# Fitting a minibinder to a bacterial DUF192 protein

The target was a bacterial protein containing a DUF192 domain, and the sequence used may represent only one domain of it. Its site consisted of exposed β-strand edges and neighbouring loops, with a mixture of hydrophobic and charged side chains.

Target sequence: MLSPVLAKADCVNVRLGAAGEVYCLELADTGQAHKTGLQGRRSLSKFGGMLFVFPDDAPRVMWMKNTRMTLDIIFLDNEGTIRNLASRVSPSKIKLFSSARYVIELAGGTAEKLDLWPGDKVLLPHHQEGGS

Starting minibinder, 77 residues: MEEEEEELYLFIFFVEEISEKDGRLRVQLLVYFIDEDGTEEVELSLPVPPNGPYSYEFGFDDDGKEAIVTIYVFVDE

In silico complex, binder last:
């Protein structure tokens, strides 16, 4: 089966919410990509967002500096389980601290629409490893 | 003293809702940050763990002026 790589080569597909709606998340898996984040963005596509991948589950700081849109910020542990989340975070001086292996950023209001809760499990493509 | 404008910051925290789904408890906090530039808000969704406090740090940085608020969530039984 051919992948739709030609159309979405730079995103990771992630199912969110109880209905498993598919989001195409831009991947941020390097230190520079982590710092850049969604800076300068004024909007996201309907099912767009960003997936931050860190090497371990450790304290993270997410800052809305230079962001130009309201975001939902979701902190996930090693297992892809939502630890906590912040909704409708505007461009601001606010920093959010949480331990996380993964962070998902979505357009503000999306987490409420999907009824995302602490404890919800998100299956991530990079999370799946062969038996160990 | 007269060379700097004094800045007043106000953080207002509301417990918006405490709810349960599938045996899990969640607290939703609505946080307002108010200064001379206006009002910003964020809703925090935090777990309420049965075995001890969950802590969440919420930070503010305005040109090197930093404040950190720690929120502890727990069940006292």
């Amino acid at each position: 089966m051919l992948s739709p790589v030609l159309a979405k080569a730079d995103c990771v597909n992630v199912r969110l919410g109880a209905a498993g709606e598919v989001y195409c998340l831009e991947l941020a898996d390097t230190g520079q990509a982590h710092k850049t984040g969604l800076q300068g963005r004024r909007s996201l596509s309907k099912f767009g967002g960003m997936l931050f991948v860190f090497p371990d589950d450790a304290p993270r700081v997410m800052w809305m500096k230079n962001t130009r849109m309201t975001l939902d910020i979701i902190f996930l542990d090693n297992e892809g389980t939502i630890r906590n989340l912040a909704s409708r975070v505007s461009p601001s001086k606010i920093k959010l601290f949480s331990s996380a292996r993964y962070v998902i950023e979505l357009a503000g209001g999306t987490a409420e629409k999907l009824d995302l809760w602490p404890g919800d499990k998100v299956l991530l493509p990079h999370h799946q490893e062969g038996g160990s | 003293m007269e060379e700097e404008e004094e800045e007043l910051y106000l953080f207002i925290f509301f417990v918006e809702e405490i709810s349960e789904k599938d045996g899990r408890l969640r607290v939703q906090l609505l946080v307002y940050f108010i200064d001379e530039d206006g009002t910003e808000e964020v809703e925090l969704s935090l777990p309420v763990p049965p075995n001890g406090p969950y802590s969440y740090e919420f930070g503010f940085d305005d040109d090197g002026k930093e404040a950190i608020v720690t929120i502890y969530v727990f069940v006292d039984e």

Binding was never measured; every structure and outcome here came from computational prediction.

Initially, binder strand 3 paired with the target backbone at Leu85 and Ser87, and strand 4 paired at Lys93, Lys95 and Phe97. Binder strands 1 and 2 faced the target loop around Trp117. Each mutant carried substitutions in the best binder so far, called the parent.

## Mutant 1

With Pro47 to Gly and Tyr56 to Ile, predicted binding weakened relative to the parent. In strand 3, Pro47 had rested against target Pro118; in strand 4, Tyr56 had leaned on target Asn84. Both replacements only grazed the target. Smaller side chains probably left the interface underfilled, though neither could be blamed alone.

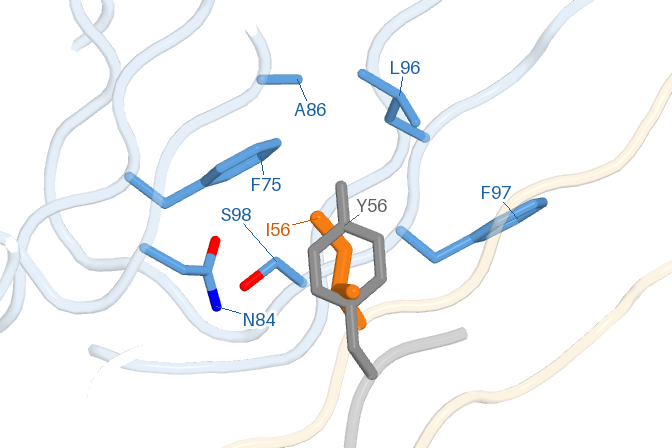
Tyr56 to Ile is shown near target Asn84 and Phe97, with the old side chain gray, the new one orange and target residues blue. Each close-up shows one of several predicted models, with close polar atoms joined by dashes; the text goes by what most predictions agree on, which may be fewer bonds.

## Mutant 2

Next came Glu20 to Lys, Arg26 to Tyr and Glu43 to Arg, which together were predicted to hurt binding. Binder position 20 made little contact either way, and Tyr26 still lay against target Trp117 and Pro118. Arg43 kept its backbone pairing but brought positive charge near target Arg88, a plausible source of repulsion. Binder Arg24 also lost its bonds to target Pro118 and Asp120.

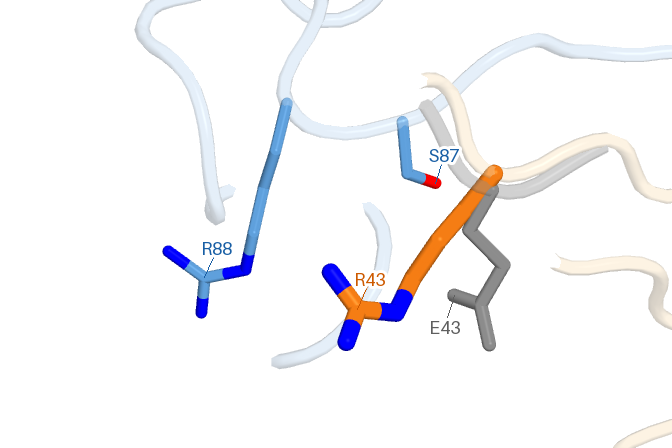
Glu43 to Arg is shown with target Ser87 and Arg88.

## Mutant 3

According to the prediction, the Gly59 to Glu mutant bound far worse than the parent. Gly59, in strand 4, had paired with the backbone of target Lys95. The mutant could not be placed reliably, so its contacts offered no explanation. A long, charged side chain may have been hard to accommodate where the strands met.

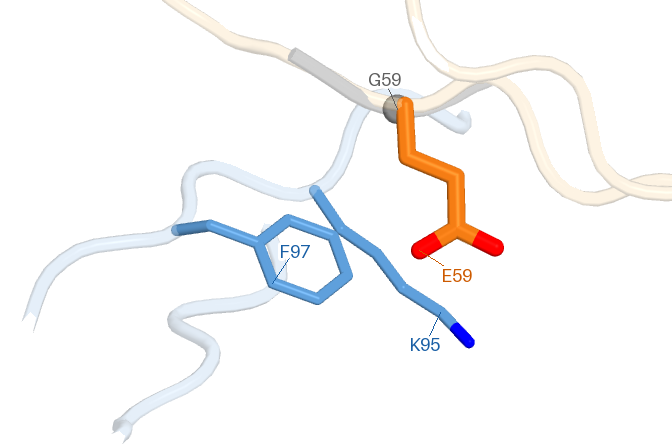
Gly59 to Glu is shown with target Lys95 and Phe97.

## Mutant 4

Ser19 to Phe, set against the parent, gave weaker predicted binding. Both side chains touched target Trp117 from strand 1, but the mutant lost contacts from binder Val42 to target Ala86 and binder Ser45 to target Pro118. The bulky ring may have disturbed the fit of strand 3.

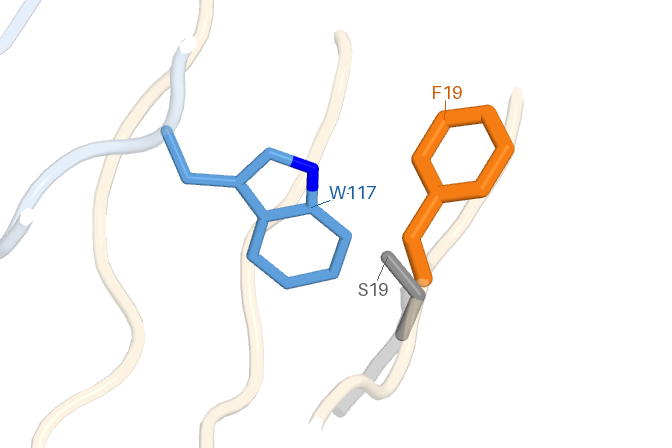
Ser19 to Phe is shown beside target Trp117.

## Mutant 5

With Tyr56 to Gln, predicted binding improved relative to the parent. Tyrosine had simply leaned on target Asn84, whereas glutamine hydrogen-bonded to it and to the backbone of target Phe97. An amide both donates and accepts hydrogen bonds, which probably suited this polar spot. This mutant became the parent.

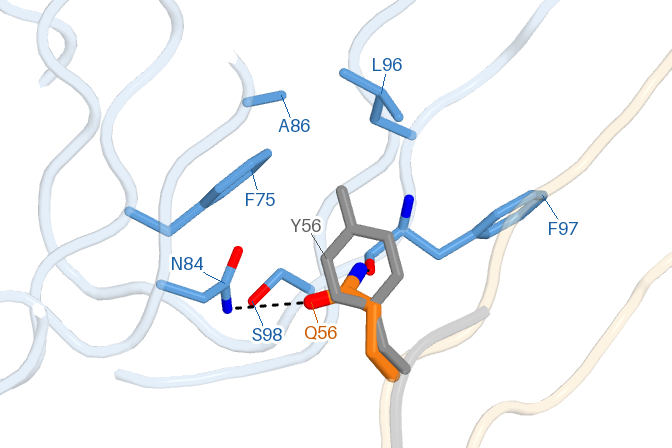
Tyr56 to Gln is shown among target residues including Asn84 and Phe97.

## Mutant 6

Next came Arg26 to Lys, which was predicted to hurt binding. From strand 2, arginine had covered target Trp117 and Pro118. Lysine kept the tryptophan contact and formed a salt bridge with target Glu112, but left the proline. Arginine's flat guanidinium group may have fitted these rings better, despite the identical charge.

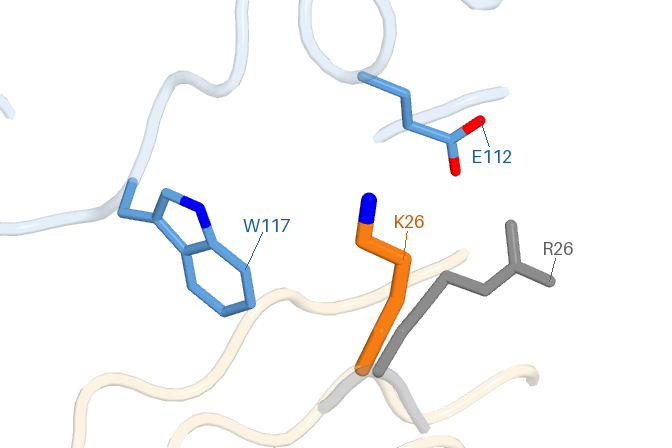
Arg26 to Lys is shown with target Glu112 and Trp117, the old binder overlaid on the new pose.

## Mutant 7

According to the prediction, the mutant combining Glu20 to Leu, Arg24 to Leu and Arg26 to Met bound far worse than the parent. Arg24, in strand 2, had hydrogen-bonded to the backbone of target Pro118 and Gly119 and formed a salt bridge with target Asp120. Leu24 and Met26 contacted only target Trp117, Leu20 found no lasting partner, and the binder shifted. Hydrophobic contact apparently could not replace the polar network.

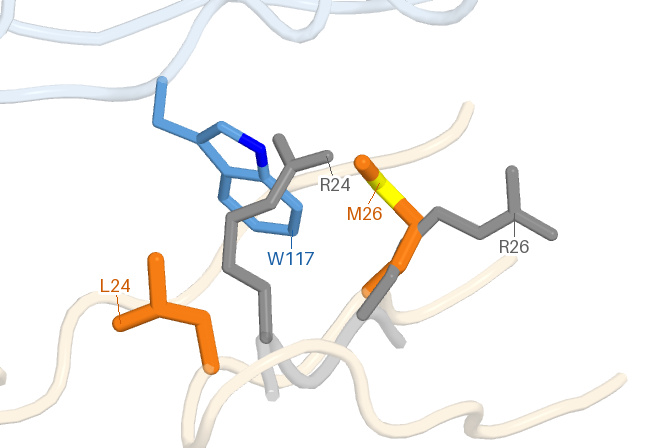
Arg24 to Leu and Arg26 to Met are shown near target Trp117, the old binder overlaid on the new pose.

## Mutant 8

Lys21 to Asn, Glu40 to Tyr and Gln56 to Leu, set against the parent, gave weaker predicted binding. Asn21 gave up lysine's contacts with target Asp115 and Trp117, and Tyr40 lost glutamate's contact with target Ser92. Leu56 could not make glutamine's hydrogen bonds and merely brushed the surface. Any of these losses could have contributed.

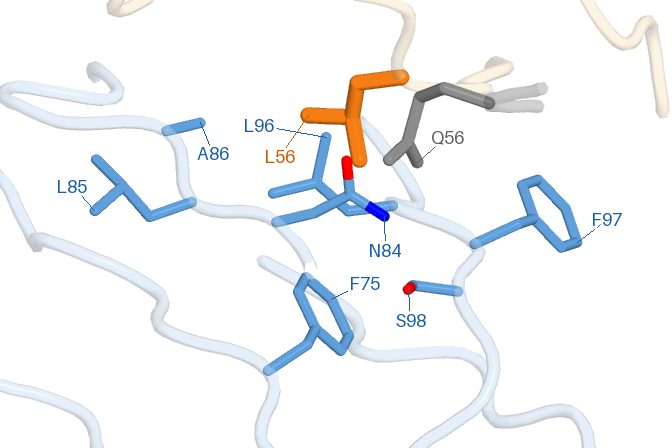
Gln56 to Leu is shown among target residues including Asn84 and Phe97.

## Mutant 9

With Pro53 to His and Glu57 to Met, predicted binding weakened relative to the parent. Binder loop position 53 had no stable target contact before or after. Met57, like glutamate, paired with and lay against target Phe97. The binder shifted and its strand 1 lost contacts with target Asp115 and Trp117, but the local contacts did not explain why.

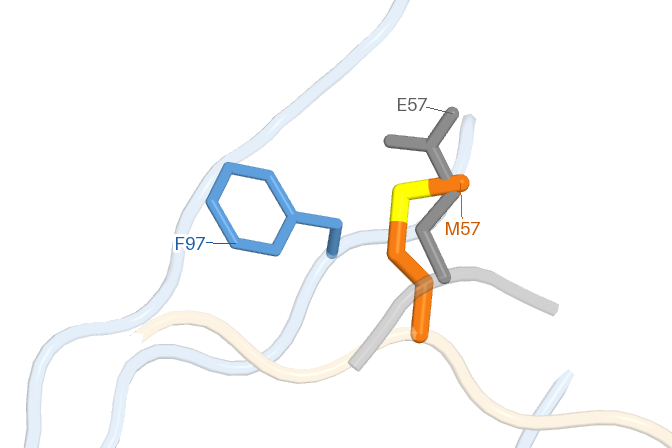
Glu57 to Met is shown beside target Phe97.

## Mutant 10

Next came Pro47 to Trp and Glu57 to Phe, which together were predicted to hurt binding severely. Trp47 reached beyond target Pro118 to Leu85 and Trp117. Phe57 still touched target Phe97 but lost the backbone pairing, and binder Asp61 lost its salt bridge to target Lys95. The large rings may have added contact at the expense of strand alignment.

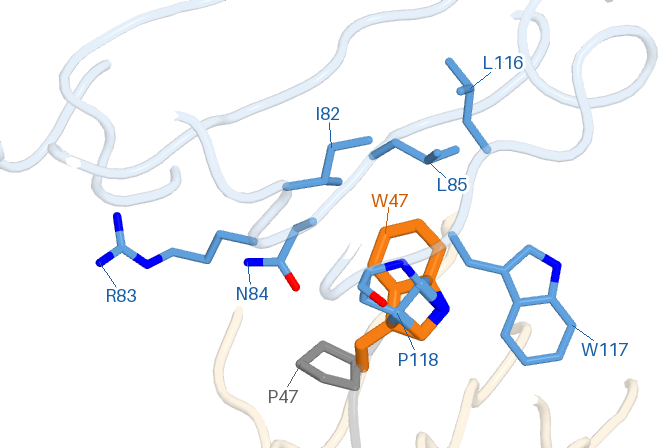
Pro47 to Trp is shown among target residues including Leu85, Trp117 and Pro118.

## Mutant 11

According to the prediction, the Phe58 to Met mutant bound about as well as the parent. In strand 4, phenylalanine had contacted target Ile94 and Leu96; methionine kept only Ile94. As the binder shifted, its strand 1 lost contacts while strand 2 gained others, perhaps balancing out. The parent was retained.

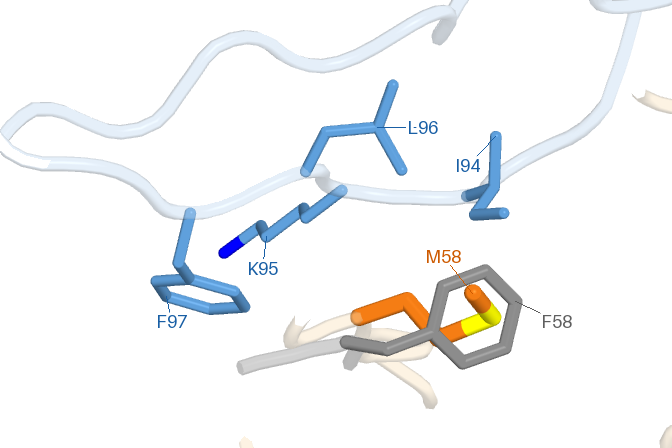
Phe58 to Met is shown beside target Ile94 through Phe97.

## Mutant 12

Lys21 to Arg, Val42 to Met and Glu57 to Met, set against the parent, gave stronger predicted binding. In strand 3, Val42 had touched target Ala86, whereas Met42 reached target Val89, Ser92, Ile94 and Leu96. Met57 preserved the contacts with target Phe97, while Arg21 lost lysine's hold on target Asp115 and Trp117 in a shifted pose. A flexible methionine filling the largely hydrophobic patch was a plausible explanation, but was never tested alone. All three substitutions were carried forward.

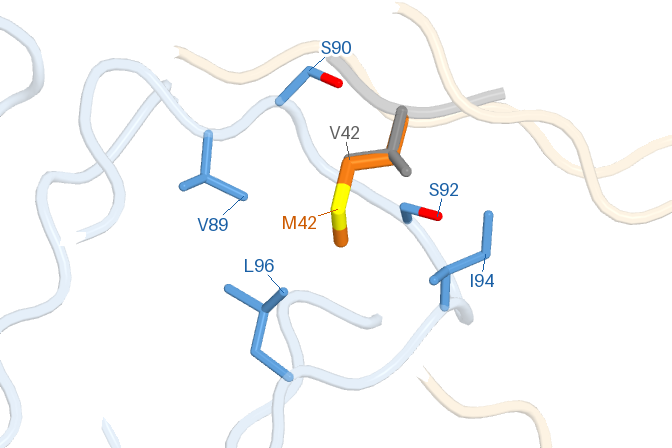
Val42 to Met is shown with target Val89, Ile94 and Leu96, the old binder overlaid on the new pose.

## Mutant 13

With Leu44 to Met, Gly59 to Ala and Asp61 to Glu, predicted binding weakened relative to the parent. Met44 extended leucine's contact with target Val89 to Ala86 and Leu96, and Ala59 kept the backbone pairing with target Lys95. Glu61 retained aspartate's salt bridge to that lysine but lost a backbone hydrogen bond. That loss may have mattered, though the contacts did not settle the cause.

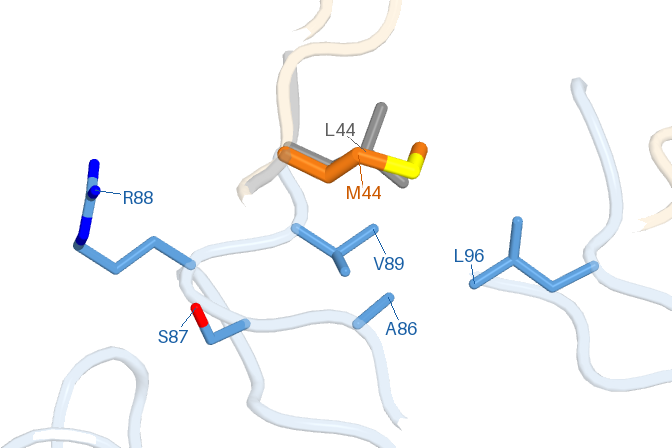
Leu44 to Met is shown among target residues including Ala86, Val89 and Leu96.

## Mutant 14

Next came Arg24 to Lys, Leu25 to Gln and Tyr54 to Ser, which together were predicted to hurt binding. In a shifted pose, Lys24 traded arginine's contacts with target Asp115 and Trp117 for a hydrogen bond to the backbone of target Gly119. Binder position 25 made little contact either way. Tyr54 had touched target Asn84 and Pro118 and hydrogen-bonded to the backbone of target Leu85; serine, probably too short, kept none of this.

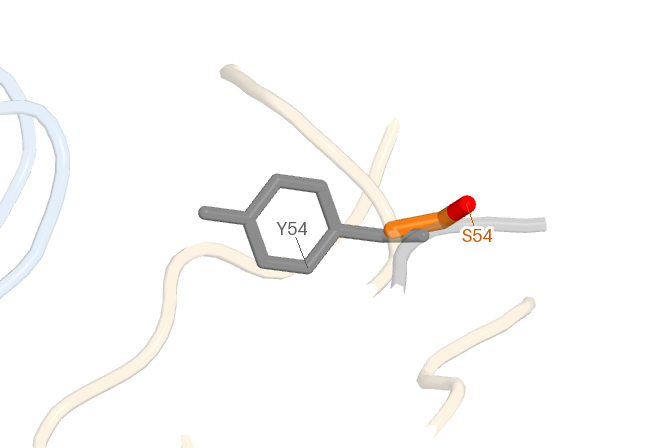
Tyr54 to Ser is shown with no target residue close enough to draw, the old binder overlaid on the new pose.

## Mutant 15

According to the prediction, the mutant combining Glu40 to Ser and Gly59 to Ala bound better than the parent. In strand 3, Ser40 gave up glutamate's hydrogen bonds to target Ser92 and Lys93 but still touched Ile94. Ala59 kept its backbone pairing and now nestled against target Lys95 and Phe97. The pose shifted, bringing binder Arg21 onto target Asp115 and Trp117.

A methyl group may have fitted where glutamate could not, but Ala59 had also appeared in the weaker mutant 13, so the credit belonged to the combination. Both substitutions were carried forward.

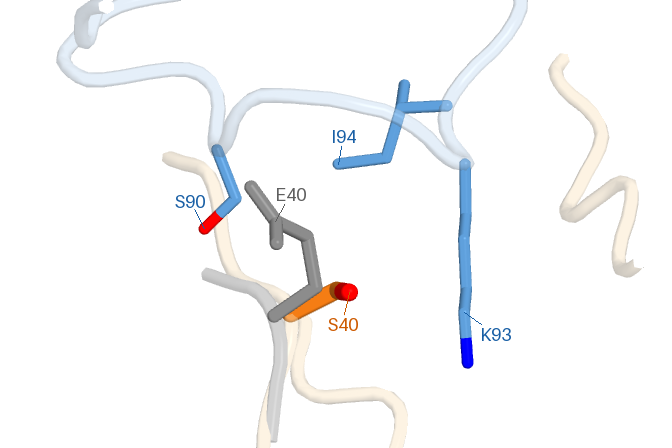
Glu40 to Ser is shown with target Ser90, Lys93 and Ile94, the old binder overlaid on the new pose.

## Mutant 16

Arg24 to Leu and Ser40 to Asp, set against the parent, gave weaker predicted binding. Leu24 again exchanged arginine's bonds to target Pro118, Gly119 and Asp120 for contact with Trp117. Asp40 touched target Lys93 instead of Ile94. The binder shifted and its strand 1 lost contacts with the target loop, suggesting that Arg24 had helped secure this side.

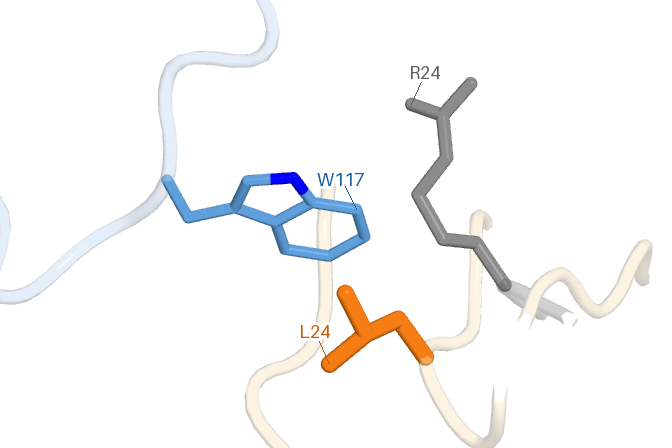
Arg24 to Leu is shown near target Trp117, the old binder overlaid on the new pose.

## What the target wanted from a binder

The best design was mutant 15, which carried Lys21 to Arg, Glu40 to Ser, Val42 to Met, Tyr56 to Gln, Glu57 to Met and Gly59 to Ala. Its predicted binding was far better than the starting design's, and its interface was modelled with confidence.

Final sequence: MEEEEEELYLFIFFVEEISERDGRLRVQLLVYFIDEDGTSEMELSLPVPPNGPYSQMFAFDDDGKEAIVTIYVFVDE

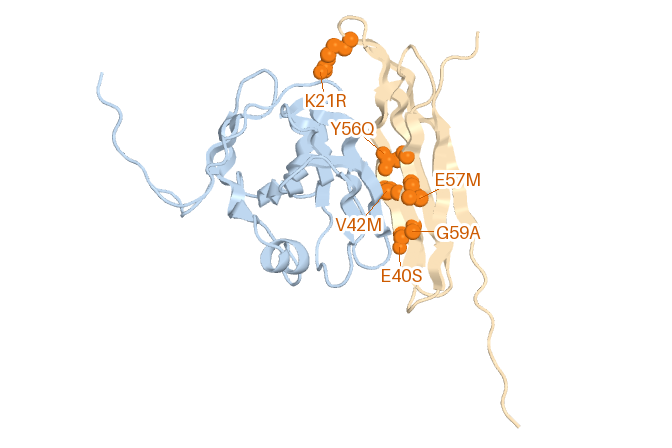
The final complex is shown with the target pale blue, the binder pale orange and the side chains that differ from the start as orange spheres.

The predictions favored preserving the backbone pairing of binder positions 41, 43 and 45 on one strand and 57, 59 and 61 on the other. Among side chains, an amide at binder position 56, able to hydrogen-bond to the target, was the only gain isolated by a single substitution. In combination, they favored hydrophobic Met42 against target Val89, Ile94 and Leu96, Met57 against target Phe97, and small residues at binder positions 40 and 59.

Facing the target loop from Asp115 to Asp120, the favored binder had small Ser19 and arginines at 21, 24 and 26, supplying positive charge, hydrogen bonds and flat surfaces. It also kept Pro47 against target Pro118, Tyr54 against target Asn84, and acidic residues at 35, 37, 61, 62 and 66 opposite target Lys93 and Lys95, although most of those acids were never varied.

The predictions argued most directly against Glu59, Phe19 and Lys26 in the binder. Combined substitutions also suggested avoiding the removal of Arg24, aliphatic residues at 56, large rings at 47 and 57, and positive charge at 43 beside target Arg88.